# Shaping an antibody against Gar1

The target is Gar1 from a Methanomicrobia archaeon, a protein of the H/ACA RNA-protein complex, which converts uridine in RNA to pseudouridine. The site spans several strands, neighbouring loops and a short helical stretch, mixing hydrophobic side chains with polar and charged ones.

Target sequence, possibly a single domain: MATKGKRLGTVLHVLNDQVIVRSGKLNIKRVLNATVVTAEKQQIGTVYDVFGPVGHPYVSIKVFASVKREELPQMTVFLR

Starting antibody Fv: VH: QVHLQQSGAELMKPGASVKISCKATGYLFNTFDLEWVKQRPGHGLEWLGEIIMVFQTMHYNEKFKGKATFTTDTSSNTAYMQLSSLTSEDSAVYYCSRLSMLREVYYWGQGTSVTVSS VL: DIVMTQATPSIPVTPGESVSISCRSNKSSSDDEGDQERYWFLQRPGQSPRLLIFRDSNRASGVPDRFSGSGSGTAFTLRISRVEAADVGIYFCLQYYDDPSTFGAGTKLELK

Predicted complex (target, then binder):
């Protein structure tokens, strides 16, 4: 059963081939190997790591080479 | 291959301040933060807080706000912790550590002993 | 703050025995299904802590399968089958689902 993607958070920063998203509290198991999408359901990459405060963690996403990662800051992204 | 190298032991007088360091080396990319942990015999381990290196922001355990101050030098991948107004309760081994790889790997420095004499 | 209680400060064991080390929290992770963000560490004499178990029941890389973890509600248990001399040290639990993260006081495992 496919459901609407859960909001992951807002892209804050581009760092090399990754973007960093500020997230709310998350279940780490649900982000393992997760694909991240825009509101328009464009796939942008996969979750790479989770760090920072447990209540408001940061999520790094390894961005697919075809995606213009410099356009992603301030966009809201979702778990597919 | 990640390695956390801490500065050496410190013998300090009450009322002084001390600054200890933790240098990260190895295949660290992009996302980098460090935690600080205090260990006193009989008191277990206490999480002091973390430095989020990429943003140079600090997140303190409220219990240690004002006692511990974190700073960073991102160009050398080095984190610092300063302890102020030292008392005997600050005598401990202090570790830097990093929970990484989707919270499946936990790196630890070798520890820095701080001894506050009378 | 979440209080992590390891009620037993020391456990003497004979090599080859099985042992369980318990940890209880005064509050579990809210509404999370399955394993919670709870961890076990071993600190051998003179060494830094080493991760054994992450998220209740998952063995860290390089940890023998005689180590296993489980959790239910506020209870969180490490089981060690066939204890060896290398298992001597202090075992700490940690919760990483609430801020600040907190450790138990430790349980020392000693060979007779």
């Amino acid at each position: 059963m496919a459901t609407k993607g859960k909001r992951l958070g807002t892209v804050l920063h581009v760092l090399n081939d990754q973007v960093i998203v500020r997230s709310g509290k998350l279940n780490i198991k649900r982000v393992l190997n997760a694909t991240v999408v825009t509101a328009e359901k464009q796939q942008i990459g996969t979750v790479y790591d989770v760090f920072g405060p447990v209540g408001h963690p940061y999520v790094s996403i390894k961005v697919f080479a075809s995606v213009k990662r410099e356009e992603l800051p301030q966009m809201t992204v979702f778990l597919r | 291959q990640v390695h956390l190298q801490q500065s050496g032991a410190e013998l300090m007088k009450p009322g002084a301040s001390v600054k200890i360091s933790c240098k990260a080396t190895g295949y660290l990319f992009n996302t980098f933060d460090l935690e600080w942990v205090k260990q006193r015999p009989g008191h277990g381990l206490e999480w002091l807080g973390e430095i989020i290196m990429v943003f140079q922001t600090m997140h303190y355990n409220e219990k240690f706000k004002g006692k511990a101050t974190f700073t960073t030098d991102t160009s050398s991948n080095t984190a610092y912790m300063q302890l102020s107004s030292l008392t005997s309760e600050d005598s401990a081994v202090y570790y830097c550590s990093r929970l990484s790889m989707l919270r499946e790997v936990y790196y630890w420095g070798q520890g820095t002993s701080v001894t506050v004499s009378s | 703050d979440i209080v992590m209680t390891q009620a037993t400060p020391s456990i003497p064991v004979t090599p080859g025995e099985s042992v369980s080390i318990s940890c209880r929290s005064n509050k579990s992770s809210s509404d999370d299904e399955g394993d919670q963000e709870r961890y076990w560490f071993l600190q051998r004499p003179g060494q830094s802590p080493r991760l054994l178990i992450f998220r209740d029941s998952n063995r860290a890389s390089g940890v023998p399968d005689r180590f296993s973890g489980s959790g239910s509600g506020t209870a969180f248990t490490l089981r060690i089958s066939r204890v060896e001399a290398a298992d001597v040290g202090i075992y700490f639990c940690l919760q990483y689902y609430d801020d600040p993260s907190t450790f138990g006081a430790g349980t020392k495992l000693e060979l007779k």

Numbering is sequential along each chain, and antibody residues are labelled heavy-chain or light-chain. All structures and binding changes here come from computational prediction, with no laboratory measurement.

## Round 1

Heavy-chain Asn30 rests against target Leu15. What does shortening it with N30S do?

Prediction: Predicted binding is reduced, so the starting design stays. Serine makes no lasting target contact and is probably too short to cover the leucine.

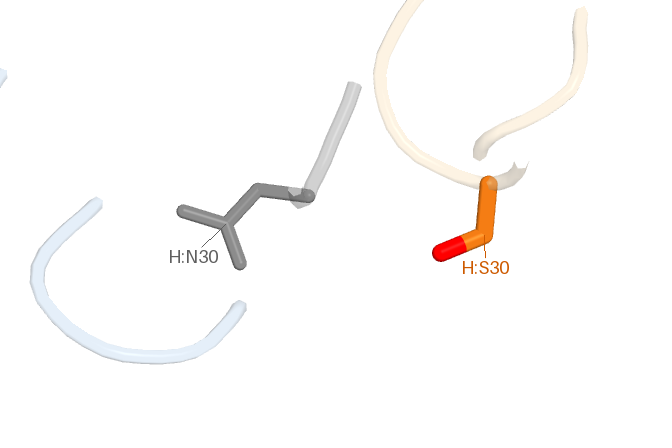
Heavy-chain N30S, with the old side chain gray and the new one orange; target residues, blue in other close-ups, are too distant to appear. Each close-up shows one of several predicted models, with close polar atoms joined by dashes; only those that persist from model to model count as bonds in the text.

## Round 2

Light-chain Arg55 lies against target Ile28. How does R55S fare?

Prediction: Predicted affinity decreases, and arginine stays. Serine leaves Ile28 and only grazes target Lys29, suggesting that arginine's long hydrocarbon stem provides useful cover for the isoleucine.

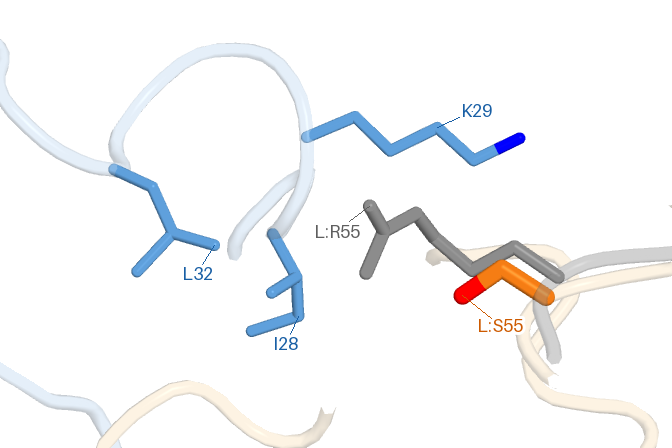
Light-chain R55S beside target Ile28, Lys29 and Leu32.

## Round 3

Heavy-chain Met101 hydrogen-bonds through its backbone to target Asp49. What follows from M101R?

Prediction: Predicted binding is improved, and the mutation is carried forward. Arginine keeps the backbone bond and adds packing against target Ile28 and Val50, while heavy-chain Ser100 gains a hydrogen bond to Asp49. A closer-fitting loop, with positive charge near an acidic residue, plausibly outweighs the contacts lost elsewhere.

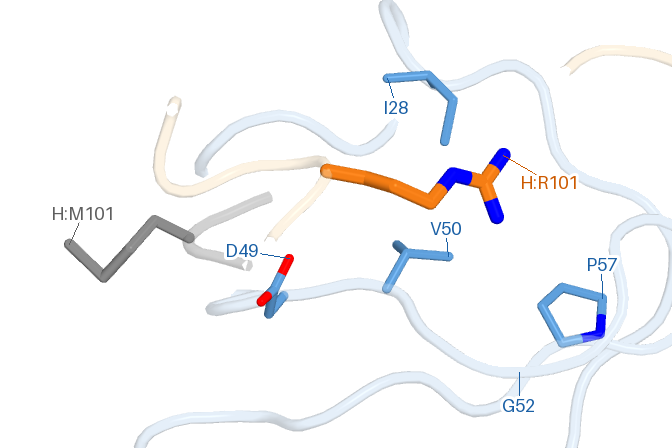
Heavy-chain M101R with target Ile28, Asp49 and Val50.

## Round 4

Light-chain Asp35 just brushes target Lys29. Does an aromatic ring, through D35Y, make a difference?

Prediction: Predicted binding is essentially unchanged, and the mutation is not kept. Tyrosine settles against target Asn27 and Ile28, but light-chain Glu37 loses its own contact with Ile28. The gain and loss may cancel.

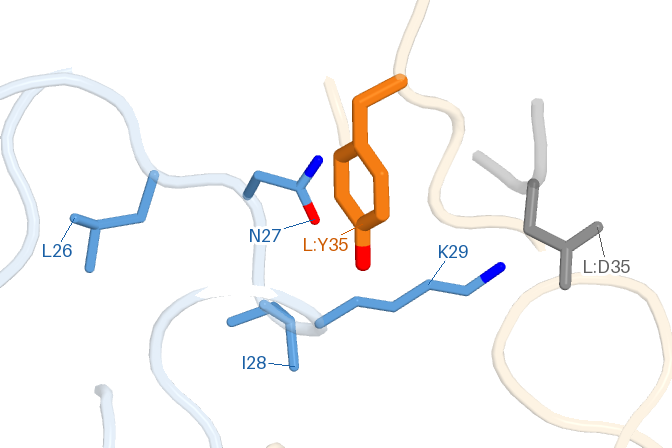
Light-chain D35Y near target Asn27, Ile28 and Lys29.

## Round 5

Heavy-chain Ile52 contacts target Phe51, Gly52, Pro53 and Tyr58, and heavy-chain Val54 meets target Ile20 and Phe51. Light-chain Asp31 hydrogen-bonds to target Asn27. What happens with heavy-chain I52L + V54G and light-chain D31E?

Prediction: Predicted affinity decreases sharply, and the set is dropped. Leucine retains most of the packing, but glycine has no stable contact and glutamate only skims Asn27. Uncovering the hydrophobic strand surface is a likely cost, although the mutations cannot be judged separately.

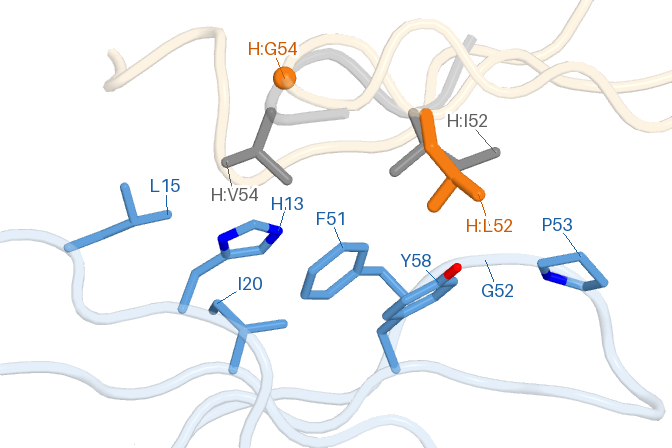
Heavy-chain I52L + V54G with target Ile20, Phe51, Pro53 and Tyr58.

## Round 6

Heavy-chain Thr31 sits against target Leu15. What is the effect of a long, charged replacement, T31R?

Prediction: The mutation reduces predicted binding and is discarded. Arginine leaves Leu15 and hardly reaches target Tyr48. Heavy-chain Ser100 also loses its bond to target Asp49, and packing on target Val50 disappears, so the extra bulk may unsettle the neighbouring loop.

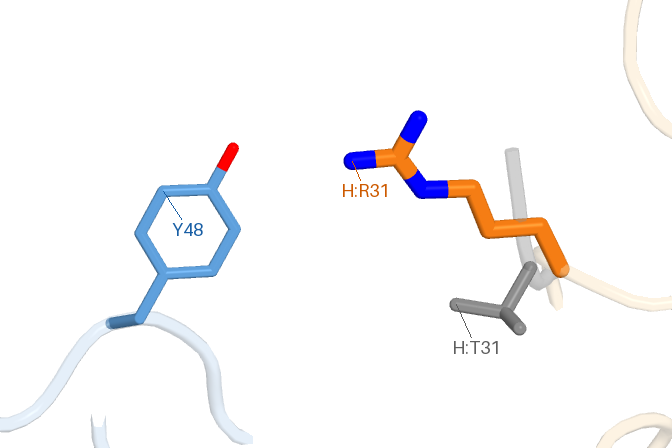
Heavy-chain T31R beside target Tyr48.

## Round 7

Heavy-chain Thr57 has no persistent contact with the target. Does T57E change anything?

Prediction: Predicted affinity increases, making this the best design so far. Glutamate lies against target Tyr58 and hydrogen-bonds to it, presumably because its longer side chain can reach the tyrosine hydroxyl. Light-chain Asp99 also gains contacts with target Pro53 and the backbone of target Val54.

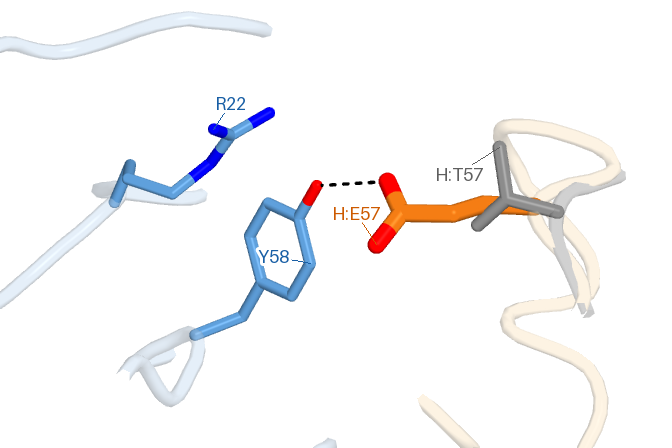
Heavy-chain T57E with target Arg22 and Tyr58.

## Round 8

Heavy-chain Val54 touches target Ile20, and light-chain Arg55 touches target Ile28. Light-chain Glu33 hydrogen-bonds to target Asn27 and forms a salt bridge with target Arg30. How does heavy-chain V54Q with light-chain E33N + R55W compare?

Prediction: Predicted binding is greatly reduced, and none is retained. Glutamine trades Ile20 for target Phe51, tryptophan covers target Ile28 and Leu32, and asparagine disengages. Losing the salt bridge and placing a polar group on a hydrophobic patch could both contribute.

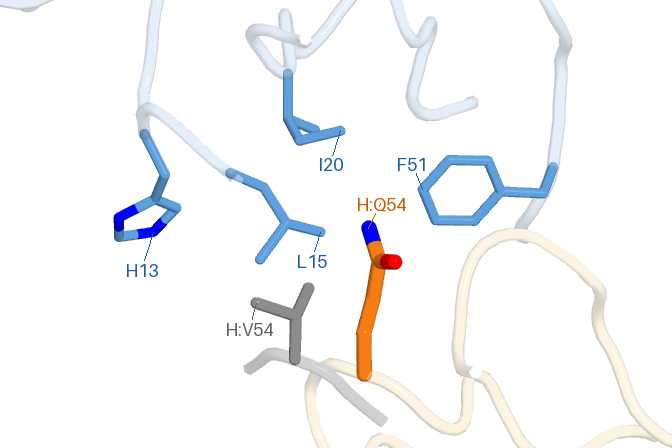
Heavy-chain V54Q among target His13, Leu15, Ile20 and Phe51.

## Round 9

Heavy-chain Tyr27 makes no sustained target contact. What if Y27G removes its side chain?

Prediction: There is little change in predicted affinity, and tyrosine stays. Glycine does not engage the target either, consistent with a position that contributes little directly.

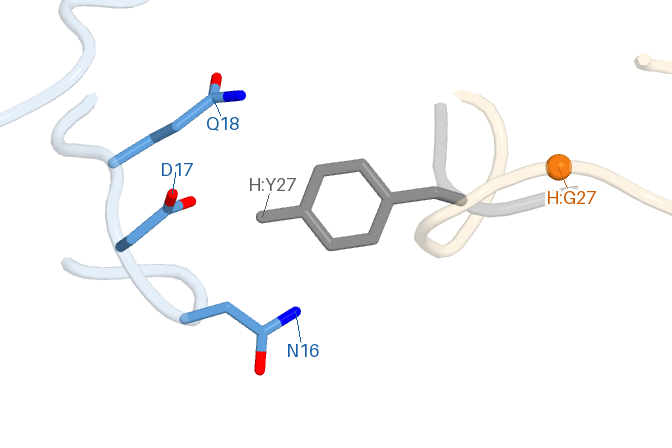
Heavy-chain Y27G near target Asn16, Asp17 and Gln18.

## Round 10

Light-chain Tyr97 lightly touches target Lys25 and Val54. Where does Y97R lead?

Prediction: Predicted binding is reduced, so the mutation is set aside. Arginine only grazes target Val54. Light-chain Asp98 takes over the Pro53 and Val54 backbone contacts from light-chain Asp99, and light-chain Glu37 loses target Ile28. The tyrosine may matter by positioning its neighbours.

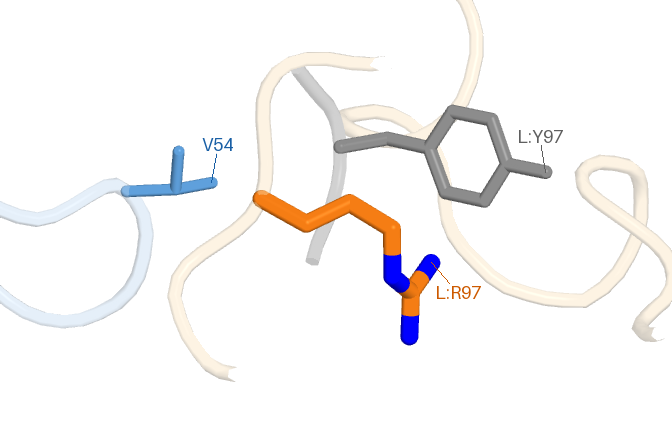
Light-chain Y97R beside target Val54.

## Round 11

Heavy-chain Phe55 contacts target Leu12, His13, Ile20 and Tyr58. Heavy-chain Leu102 nestles among target Ile28, Leu32 and Tyr48 through Val50, while light-chain Asp99 holds the target loop from Pro53 to Gly55. What comes of heavy-chain F55E + L102A with light-chain D99Y?

Prediction: Predicted affinity decreases steeply, and the set is rejected. The antibody's placement is too uncertain for contacts to explain this, though removing large hydrophobic side chains is a plausible cause.

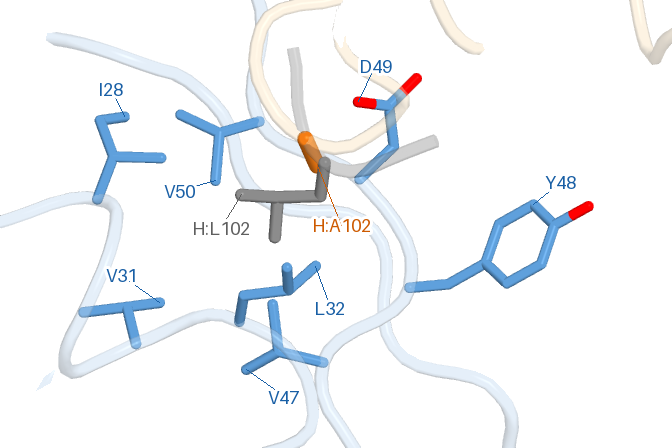
Heavy-chain L102A with target Ile28, Leu32, Tyr48 and Val50.

## Round 12

Heavy-chain Arg101 touches target Ile28 and bonds through its backbone to target Asp49. Heavy-chain Arg103 bonds to the backbone of target Tyr48, and light-chain Tyr96 leans on target Val54. What about heavy-chain R101Y + R103E with light-chain Y96L?

Prediction: A large reduction in predicted binding leaves the best design so far in place. The antibody shifts. The new tyrosine contacts target Ile28 and Val50 without the backbone bond, glutamate loses touch, and leucine scarcely meets target Val54. Making this heavy-chain loop more negative beside Asp49 may be part of the cost.

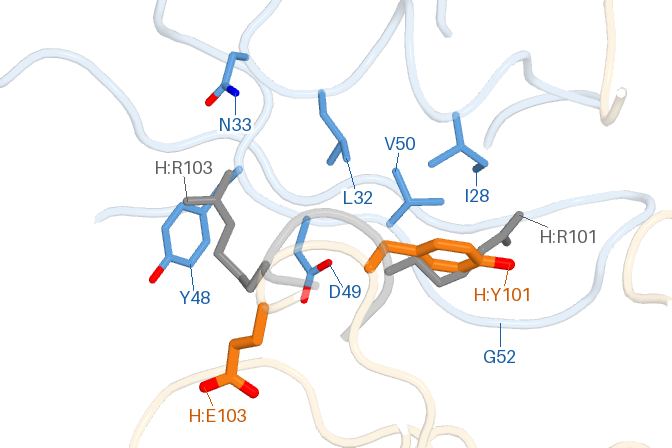
Heavy-chain R101Y + R103E with target Ile28, Tyr48, Asp49 and Val50.

## Round 13

Heavy-chain Tyr27 has no steady partner, heavy-chain Thr31 now only brushes target Leu15, Gln18 and Phe51, and heavy-chain Leu102 sits between the target's helix and strand. How does heavy-chain Y27F + T31S + L102V fare?

Prediction: Predicted binding is improved, and all three are carried forward. Phenylalanine stays out of contact, while serine hydrogen-bonds to Gln18 and meets Phe51. Valine still contacts target Ile28, Leu32, Asp49 and Val50, but gives up Tyr48 and the backbone bond to Asp49. Heavy-chain Phe29 replaces heavy-chain Asn30 against Leu15. Slightly smaller side chains may let the loops settle, but no single mutation can claim the gain.

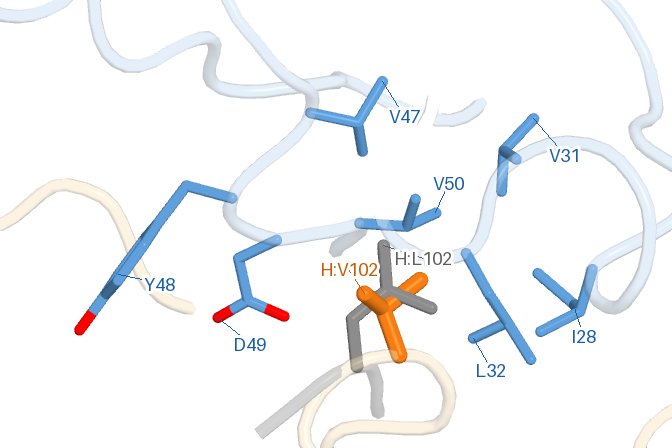
Heavy-chain L102V with target Ile28, Leu32, Asp49 and Val50.

## Round 14

Light-chain Asp99 rests on target Pro53 and Val54 and hydrogen-bonds to the backbone of target Val54 and Gly55. What does D99Y do alone?

Prediction: Predicted affinity decreases, so aspartate remains. Tyrosine preserves the packing but loses the hydrogen bonds. A compact carboxylate appears better suited to this loop's backbone NH groups.

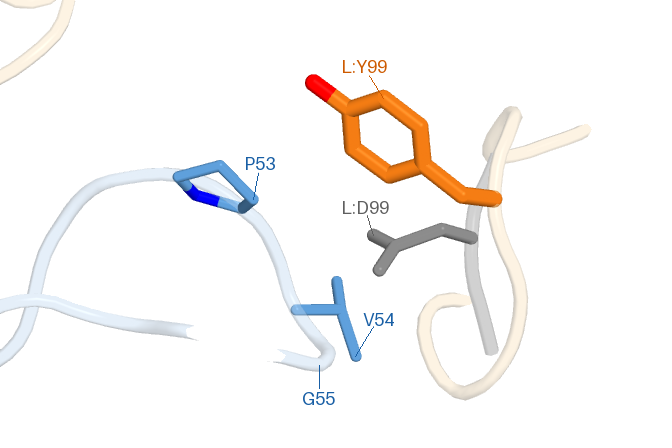
Light-chain D99Y beside target Pro53, Val54 and Gly55.

## Round 15

Heavy-chain Phe55 covers target His13, Ile20 and Tyr58, heavy-chain Val102 bridges the helix and strand, and light-chain Asp99 grips the target's loop backbone. What results from heavy-chain F55T + V102A with light-chain D99Y?

Prediction: Predicted binding is strongly reduced, and the set is dropped. Threonine keeps only Tyr58, and the new tyrosine only target Pro53. Alanine regains the backbone bond to target Asp49 but loses target Ile28 and Leu32. The decline exceeds that of D99Y alone, suggesting an added cost from lost heavy-chain packing.

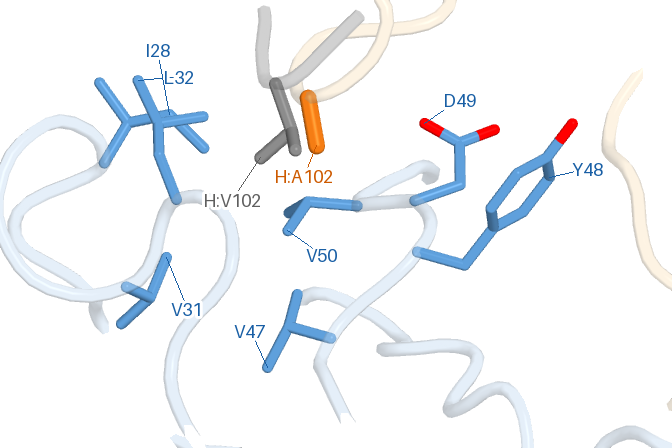
Heavy-chain V102A with target Ile28, Leu32, Asp49 and Val50.

## The resulting design

The overall best comes from round 13 and carries heavy-chain Y27F + T31S + T57E + M101R + L102V. Its predicted binding is greatly improved over the start, and its interface is modelled with confidence.

Final sequence: VH: QVHLQQSGAELMKPGASVKISCKATGFLFNSFDLEWVKQRPGHGLEWLGEIIMVFQEMHYNEKFKGKATFTTDTSSNTAYMQLSSLTSEDSAVYYCSRLSRVREVYYWGQGTSVTVSS VL: DIVMTQATPSIPVTPGESVSISCRSNKSSSDDEGDQERYWFLQRPGQSPRLLIFRDSNRASGVPDRFSGSGSGTAFTLRISRVEAADVGIYFCLQYYDDPSTFGAGTKLELK

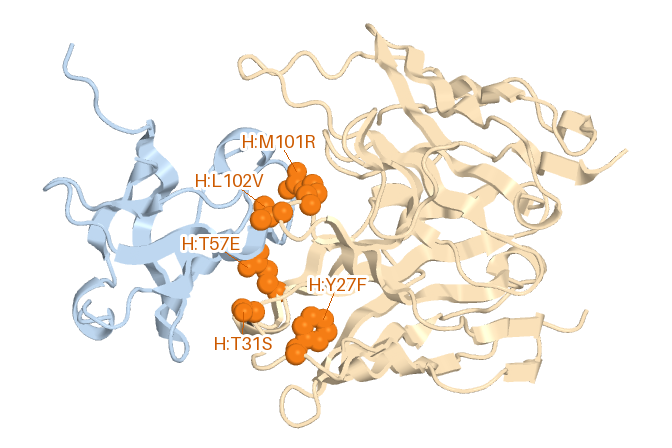
The whole final complex, with the target pale blue, the antibody pale orange and side chains that differ from the start as orange spheres.

## What does Gar1 want from a binder?

The predictions favor hydrophobic cover in two regions. Heavy-chain Ile52, Val54 and Phe55 cover target Ile20, Phe51 and Tyr58, while valine or leucine at heavy-chain position 102 reaches target Ile28, Leu32 and Val50.

Around these, they favor polar groups matched to their partners. Heavy-chain Arg98, Ser100, Arg101 and Arg103 provide positive charge and hydrogen bonding around target Asp49. Acidic side chains suit other spots: heavy-chain Glu57 at target Tyr58, light-chain Glu33 at target Arg30, and light-chain Asp99 at the backbone of target Val54 and Gly55. Of these choices, heavy-chain Arg101 and Glu57 and light-chain Asp99 have direct support from single mutations.

The predictions disfavor serine at heavy-chain position 30 or light-chain position 55, and arginine at heavy-chain position 31 or light-chain position 97. They also argue against stripping back the hydrophobic side chains, making them polar, or adding negative charge near target Asp49, although that evidence comes only from combined mutations.